# Mutations in a minibinder against a stress-response A/B barrel protein

The target is a stress-response A/B barrel domain-containing protein from Rhodospirillales.

Target sequence: MAKINHVVLFGWTAEATEHQKQACAEALAGLKAIIPGLLAYSGGDQNSPEAPGQGIDFGFVMTFTDAAARDAYLPHPDHQRVIREFIAPILRQVQVFDYALTD

Starting binder sequence: SIREEIERIVKEALAEYKANGEMTVDEAYEIALAKVDEAIAGLSGQEKDLSYYAFYVAFYDEEQKVERELEKRRQ

Co-folded model of the target and the binder:
């Protein structure tokens, strides 16, 4: 069974504060300790010199043991709570890109 | 469209919350989420994920509107 990378890119609202952005980043990173089959998490602020005008402010990659683990994560209560409490209040746009790792 | 259905589900759940002094906003959220889960059951994983984000934003926006209206009633 192939591992899955779940890649998510966020653009924040103009009103998002630095405290809100930091709390969101910490809440997302905290999911690694909670979500079954979540092997790795890496997230951070946009810093590419090629990005101006794209409206993408933050991104992360989650690595799951397989597609079933990724599928179970989507409705997981702790995932949904993080989105509701930390992401939705500051979210302007989102893009999602998932792919299987080839070993 | 699925976006329009999500917005309808959200507005209906929060209208019930607004009208029912015994209902919590978290109960309204869970009712709305269950209906959204049913509405998106046939979508691909990527389409489902994007639909969940649409739901979360719609619920947050409508919740803020309803809470402002309830605050006015206390004045």
């Amino acid at each position: 069974m192939a591992k899955i990378n779940h890649v998510v890119l966020f653009g924040w609202t103009a009103e998002a504060t630095e405290h809100q952005k930091q709390a969101c980043a910490e809440a997302l990173a905290g999911l690694k300790a909670i979500i079954p089959g979540l092997l790795a998490y890496s997230g951070g602020d946009q810093n590419s010199p090629e990005a101006p005008g794209q409206g993408i402010d933050f991104g992360f990659v989650m690595t799951f043991t397989d597609a079933a683990a990724r599928d179970a994560y989507l409705p997981h209560p702790d995932h949904q709570r993080v989105i509701r409490e930390f992401i939705a209040p500051i979210l302007r746009q989102v893009q999602v890109f998932d792919y299987a790792l080839t070993d | 469209s699925i976006r329009e259905e999500i917005e309808r589900i959200v507005k209906e759940a929060l209208a019930e919350y607004k009208a029912n002094g015994e209902m919590t906003v978290d109960e309204a959220y869970e009712i709305a989420l269950a209906k959204v889960d049913e509405a998106i059951a046939g979508l691909s994983g990527q389409e489902k994920d994007l639909s969940y984000y649409a739901f979360y934003v719609a619920f947050y926006d409508e919740e803020q509107k309803v809470e402002r209206e309830l605050e006015k009633r206390r004045q």

All structures and effects on binding described here are computed predictions, not measurements.

## 1. Asp26Glu

Asp26Glu, in the binder's second helix, is predicted to be helpful. Both acids form a salt bridge with the target's Arg84. With glutamate, the binder's Tyr53 also packs against target Leu91, and its Tyr56 against Arg84. The longer side chain may let the binder settle more closely while keeping the charge pair. This variant becomes the best design so far.

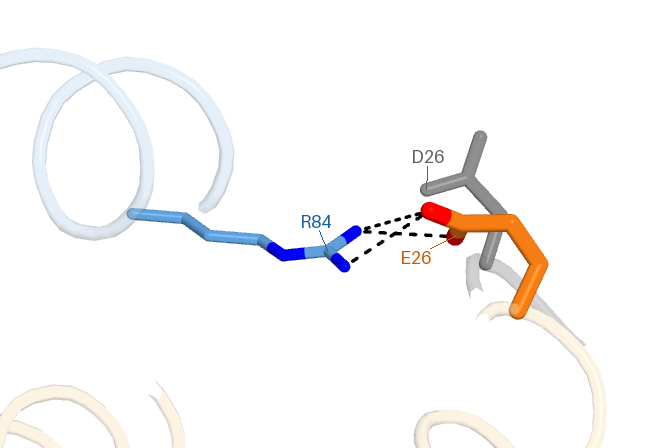
Asp26Glu beside target Arg84, with the old side chain in gray, the new one in orange and target residues in blue. Here and below, any dashes link polar atoms that lie close in one sampled model; a bond that most other predictions lack is treated as absent in the text.

## 2. Leu50Trp

Leu50Trp, in the binder's third helix, ranks far worse than the best design so far. Leucine rests against Val96 on a target strand, whereas the tryptophan variant cannot be placed on the target with confidence. The large indole ring may not fit against this strand.

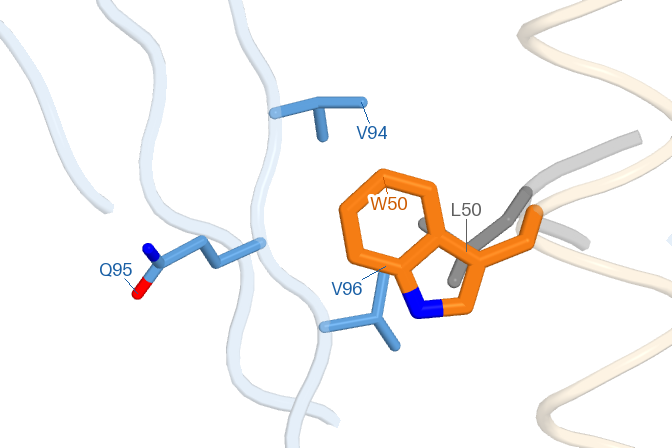
Leu50Trp with target Val94, Gln95 and Val96.

## 3. Tyr29Trp

Tyr29Trp, in the second helix, gives a large predicted loss. Tryptophan lies against the target's Arg84 as tyrosine does, but the binder's Tyr53, Tyr56 and Val57 lose their packing with target Leu91, Arg84 and Ala88, respectively. The different ring shape may disturb how the neighboring third helix sits.

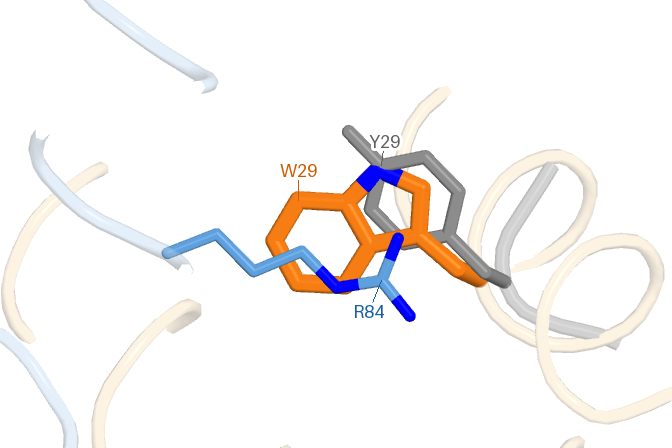
Tyr29Trp with target Arg84.

## 4. Asp49Ser

Asp49Ser, in the third helix, is predicted to be very harmful. Aspartate packs against the target's Leu74, while serine contacts Val96 instead. Binder Tyr53 also loses its contact with target Leu91, and binder Tyr56 with Arg84. Aspartate's extra length or its charge may help seat the helix, although this variant cannot separate the two.

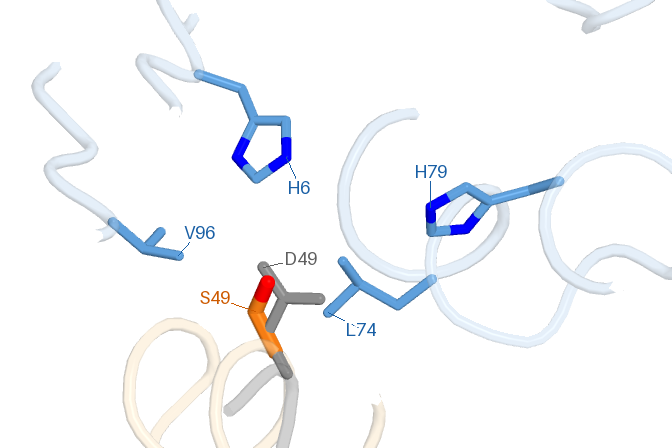
Asp49Ser with target His6, Leu74, His79 and Val96.

## 5. Leu50Ala

Leu50Ala ranks far worse. Alanine removes most of the hydrophobic side chain that covers the target's Val96, and no reliable binding arrangement emerges. Together with the tryptophan result, this suggests that the position needs enough bulk to reach the strand but has limited room.

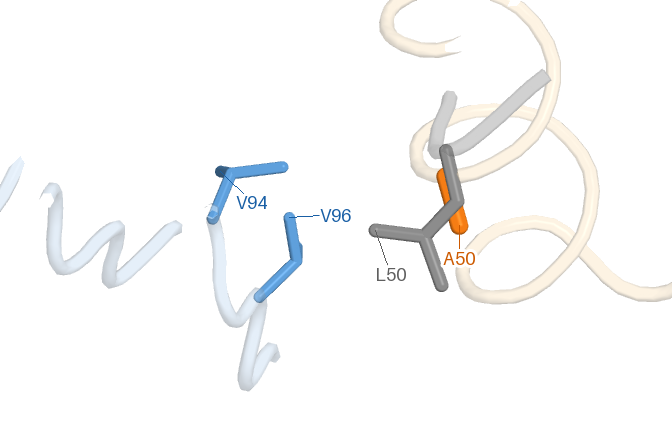
Leu50Ala with target Val94 and Val96.

## 6. Tyr56Asn

Tyr56Asn, in the third helix, brings a large predicted gain. Asparagine keeps tyrosine's hydrogen bond to the target's Gln80 and its packing against Ile83 and Arg84, but no longer packs on Gln80 itself. Binder Leu33 now does so, and the salt bridge from binder Glu26 to Arg84 disappears.

A more compact polar side chain may supply the hydrogen bond with less crowding against the target helix. The best design so far now carries Asp26Glu + Tyr56Asn.

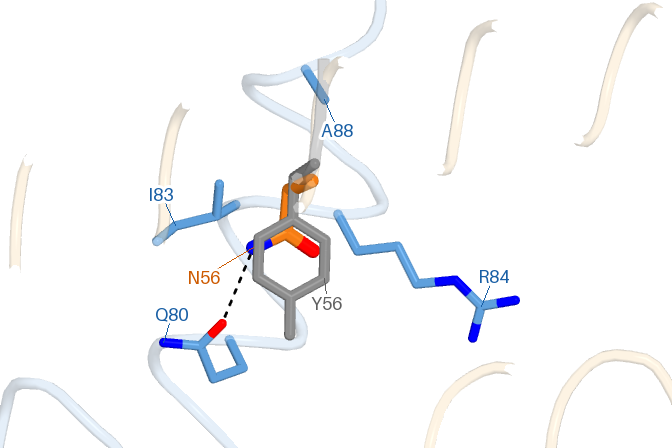
Tyr56Asn with target Gln80, Ile83, Arg84 and Ala88.

## 7. Leu50Met

Leu50Met is predicted to be harmless, with no clear advantage, and is not carried forward. Methionine keeps the contact with the target's Val96 and also reaches Val94. The Glu26 salt bridge returns, while binder Asp49 loses a hydrogen bond that it makes to target His6 in the best design so far. Methionine is hydrophobic and close to leucine in size, which probably explains why it is tolerated where alanine and tryptophan are not.

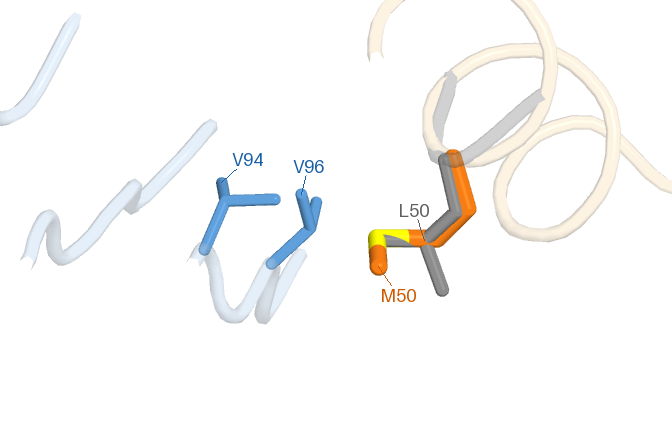
Leu50Met with target Val94 and Val96.

## 8. Glu63Leu

A large predicted loss follows from Glu63Leu, further along the third helix. Glutamate only grazes the target's Arg84, and leucine makes no consistent contact with the target. So small a change in contacts does not explain the result. The negative charge may complement the arginine from a distance, or a hydrophobic side chain may be poorly suited to this edge of the interface.

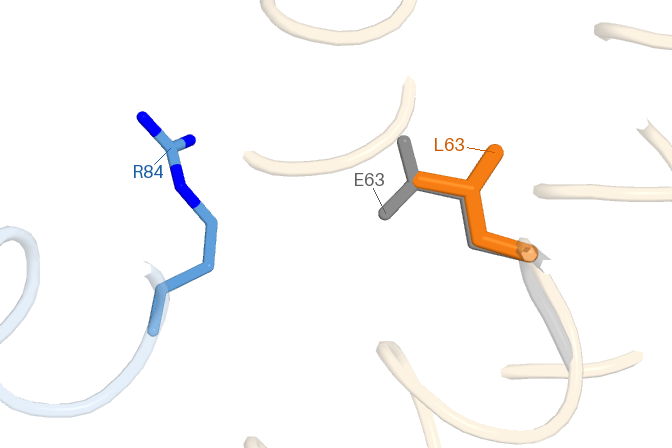
Glu63Leu with target Arg84.

## 9. Val57Asn

Val57Asn, also in the third helix, ranks worse. Valine packs against Ala88 and Leu91 in a target loop, and asparagine makes only faint contact with either. These nonpolar side chains offer an amide no hydrogen-bonding partner, which probably accounts for the loss. The Glu26 salt bridge to target Arg84 returns but does not compensate.

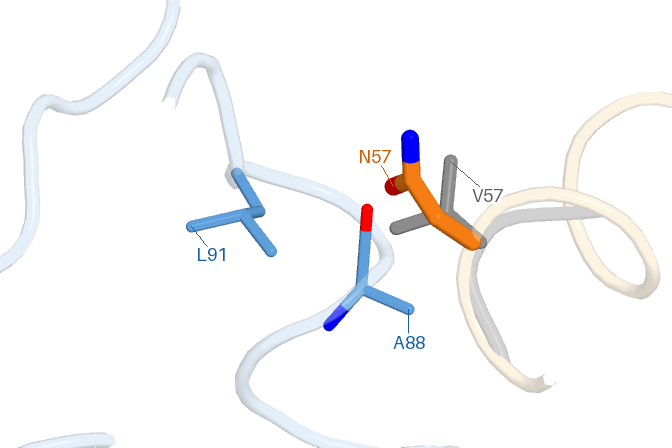
Val57Asn with target Ala88 and Leu91.

## 10. Asp37Leu

Asp37Leu, in the second helix, is predicted to be harmful. Both side chains merely brush the target's Pro75, so the added hydrophobic surface finds no real packing. Binder Asp49 loses its hydrogen bond to target His6, but that also happens with the harmless Leu50Met. The contacts leave the cause unclear.

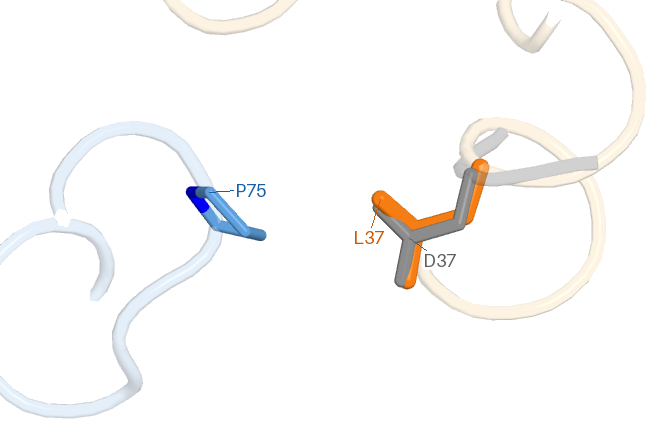
Asp37Leu with target Pro75.

## 11. Tyr29Glu

Tyr29Glu ranks far worse. Glutamate retains the packing against the target's Arg84 and adds a salt bridge to it, while binder Tyr53 loses contact with target Leu91. The new charge pair apparently cannot replace tyrosine's ring. Since tryptophan also fares badly, the particular shape of tyrosine may matter more than aromatic character alone.

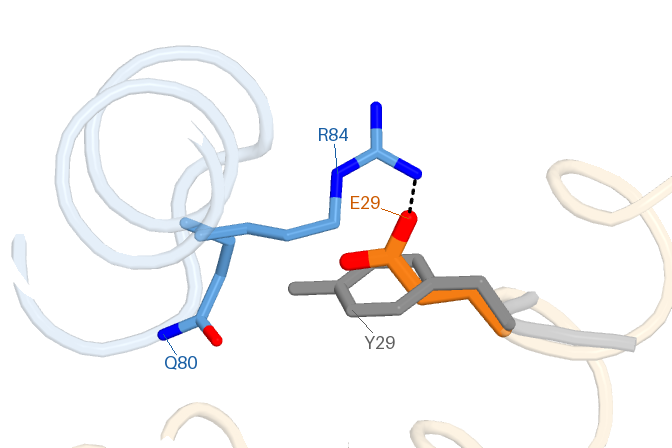
Tyr29Glu with target Gln80 and Arg84.

## 12. Tyr53Leu

Tyr53Leu, in the middle of the third helix, is predicted to be very harmful. Tyrosine occupies a hydrophobic pocket formed by the target's Phe10, Ile83, Ile87, Leu91 and Val94. Leucine still contacts Ile83 and Val94 but loses the rest. The shorter side chain probably leaves the pocket underfilled, so hydrophobicity without the ring's reach appears insufficient.

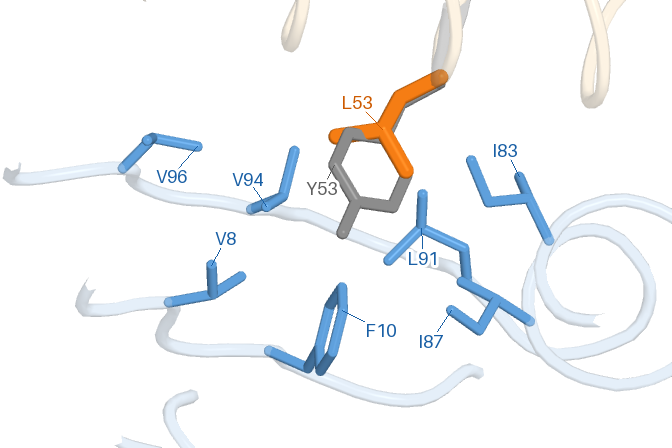
Tyr53Leu with target Val8, Phe10, Ile83, Ile87, Leu91, Val94 and Val96.

## 13. Leu33Tyr

Leu33Tyr, in the second helix, results in a predicted loss. Tyrosine packs against the target's Gln80 as leucine does and adds a hydrogen bond to the backbone of Pro75. The Glu26 salt bridge also returns. These added contacts do not explain the lower ranking, though the larger ring may be awkward to accommodate beside the binder's third helix.

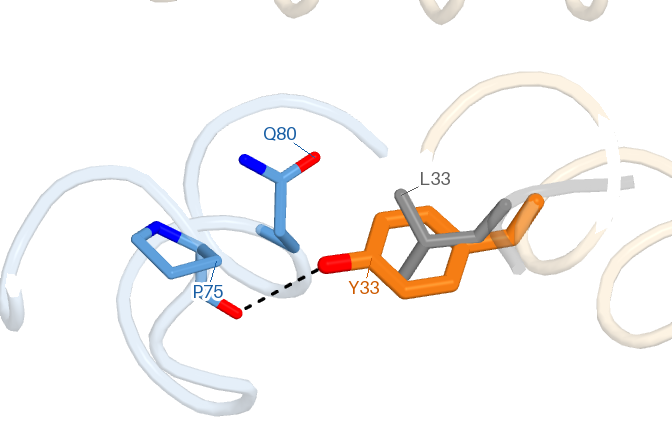
Leu33Tyr with target Pro75 and Gln80.

## 14. Tyr52Val

Tyr52Val, in the third helix, ranks far worse. Tyrosine spreads over the target's Leu74, Pro75 and Gln80, whereas valine is only marginally in touch with Gln80 and Ile83. Gln80 also loses its packing with binder Leu33 and its hydrogen bond with binder Asn56, although the Glu26 salt bridge reappears. The ring therefore seems both to cover this patch and to support the neighboring contacts around Gln80.

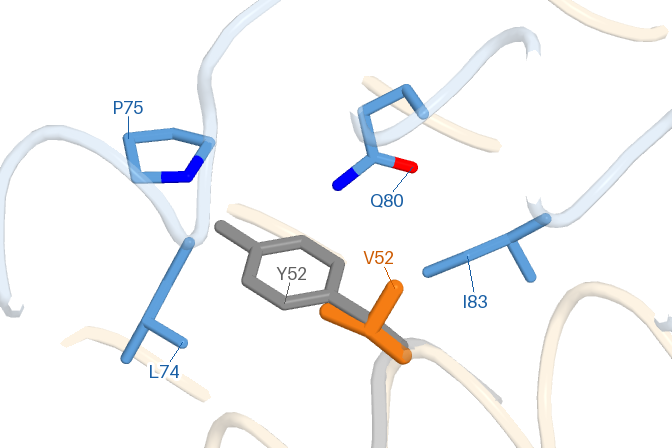
Tyr52Val with target Leu74, Pro75, Gln80 and Ile83.

## 15. Tyr29Val

Tyr29Val produces a large predicted loss. Valine still packs against the target's Arg84, and binder Asp49 loses its hydrogen bond to target His6. Tryptophan, glutamate and valine all keep the arginine contact and all rank far worse, so that contact alone does not explain the preference. Tyrosine may offer a better-shaped surface or help hold the binder's helices in position.

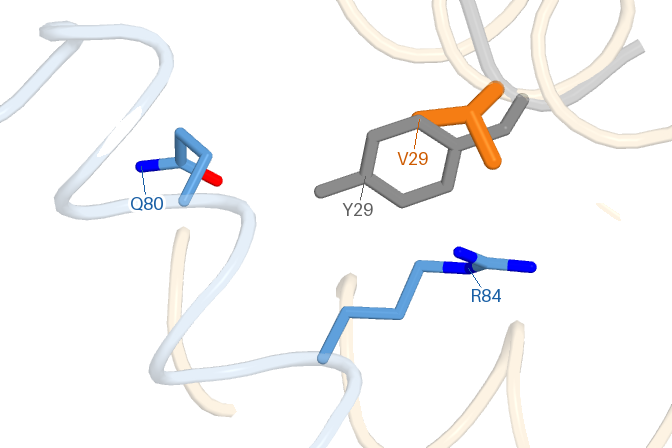
Tyr29Val with target Gln80 and Arg84.

## 16. Asn56His

Asn56His ranks about level with the best design so far, and asparagine stays. Histidine preserves the hydrogen bond to the target's Gln80 and the packing against Ile83 and Arg84. It also takes over the packing on Gln80 from binder Leu33, and the Glu26 salt bridge returns. The tie suggests that either medium-sized polar side chain suits this position, and that the Leu33 contact is not the main source of asparagine's advantage over tyrosine.

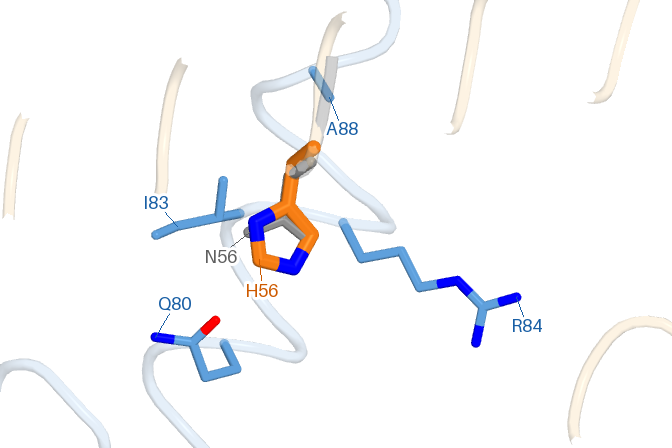
Asn56His with target Gln80, Ile83, Arg84 and Ala88.

## 17. Glu63Tyr

Glu63Tyr is predicted to be very harmful. The slight contact between glutamate and the target's Arg84 disappears, tyrosine finds no lasting partner, and binder Asp49 loses its hydrogen bond to target His6. Direct contacts again explain little. Both replacements at this position remove a negative charge near the arginine, which is a plausible shared cause.

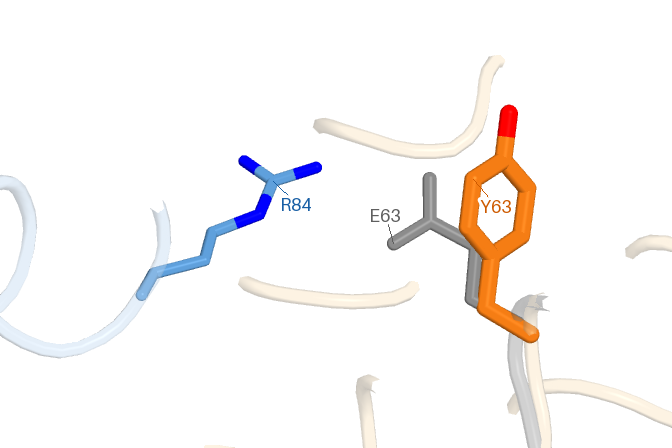
Glu63Tyr with target Arg84.

## 18. Asn56Ser

Asn56Ser ranks far worse. Serine loses the hydrogen bond to the target's Gln80 and only skims Gln80, Ile83, Arg84 and Ala88. It is polar but probably too short to span the gap. Across the variants at this position, the preferred side chains are long enough to bond with Gln80 and less bulky than tyrosine.

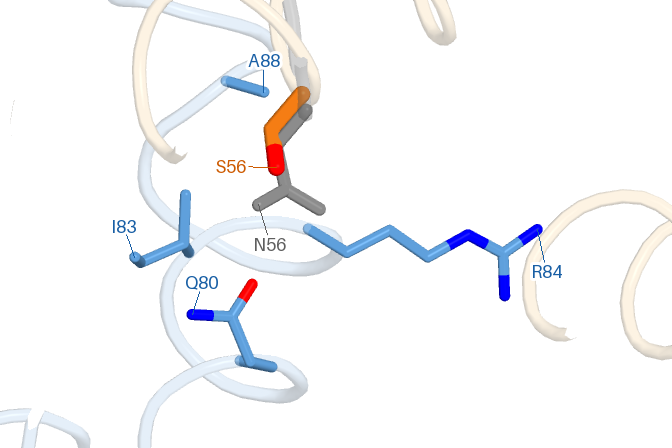
Asn56Ser with target Gln80, Ile83, Arg84 and Ala88.

## 19. Gly45Pro

Gly45Pro, at the start of the third helix, gives a predicted gain. Glycine makes only a glancing contact with the target's Leu74, whereas proline packs against Arg70. Proline is often well accommodated in the first turn of a helix, so it may stiffen the backbone as well as add contact surface. The mutation is carried forward.

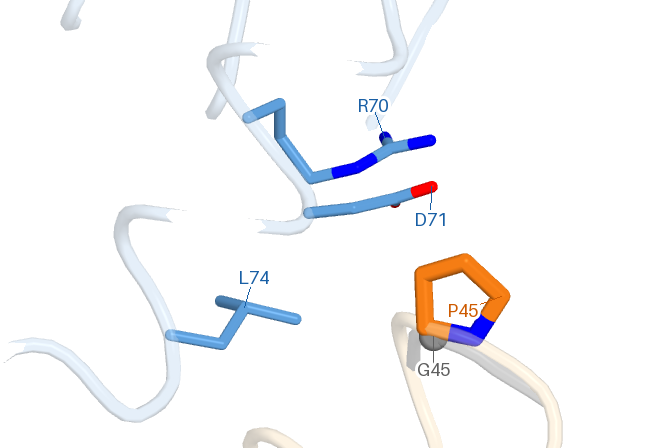
Gly45Pro with target Arg70, Asp71 and Leu74.

## The best design overall

The best design carries Asp26Glu + Gly45Pro + Tyr56Asn. It ranks far better than the starting binder, and its interface is predicted with confidence.

Final binder sequence: SIREEIERIVKEALAEYKANGEMTVEEAYEIALAKVDEAIAGLSPQEKDLSYYAFNVAFYDEEQKVERELEKRRQ

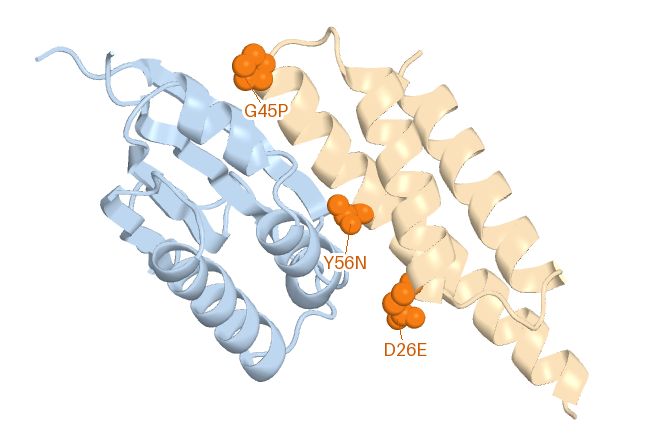
The whole final complex, with the target in pale blue, the binder in pale orange and side chains that differ from the start as orange spheres.

## What the predictions favor against this target

The binder's third helix carries most of the interface. The predictions favor tyrosine at binder position 53, filling the target's pocket of Phe10, Ile83, Ile87, Leu91 and Val94, and tyrosine at 52, covering Leu74, Pro75 and Gln80. Binder position 50 calls for a medium-sized hydrophobic residue, leucine or methionine, against target Val96. Nonpolar valine suits 57, against target Ala88 and Leu91. Binder Tyr60 also packs on target Pro89, but its role is untested.

At binder position 56, the favored residue is a compact polar one that can hydrogen-bond to target Gln80, either asparagine or histidine. Aspartate is preferred to serine at 49, where it meets target His6, Leu74 and Val96. Proline is preferred to glycine at 45, beside target Arg70.

On the second helix, the predictions favor tyrosine at 29 against target Arg84 and leucine at 33 against target Gln80. Acidic residues are favored at binder positions 37 and 63, despite little direct contact. Glutamate ranks above aspartate at 26, although its salt bridge is absent from the final interface.

The changes to avoid are shrinking the interface tyrosines at 52 and 53, replacing Tyr29, using very small or very large side chains at 50 and 56, putting a polar residue at 57, and exchanging the peripheral acids for hydrophobic residues. An added salt bridge or hydrogen bond does not by itself bring a predicted gain, and side-chain fit appears to matter more.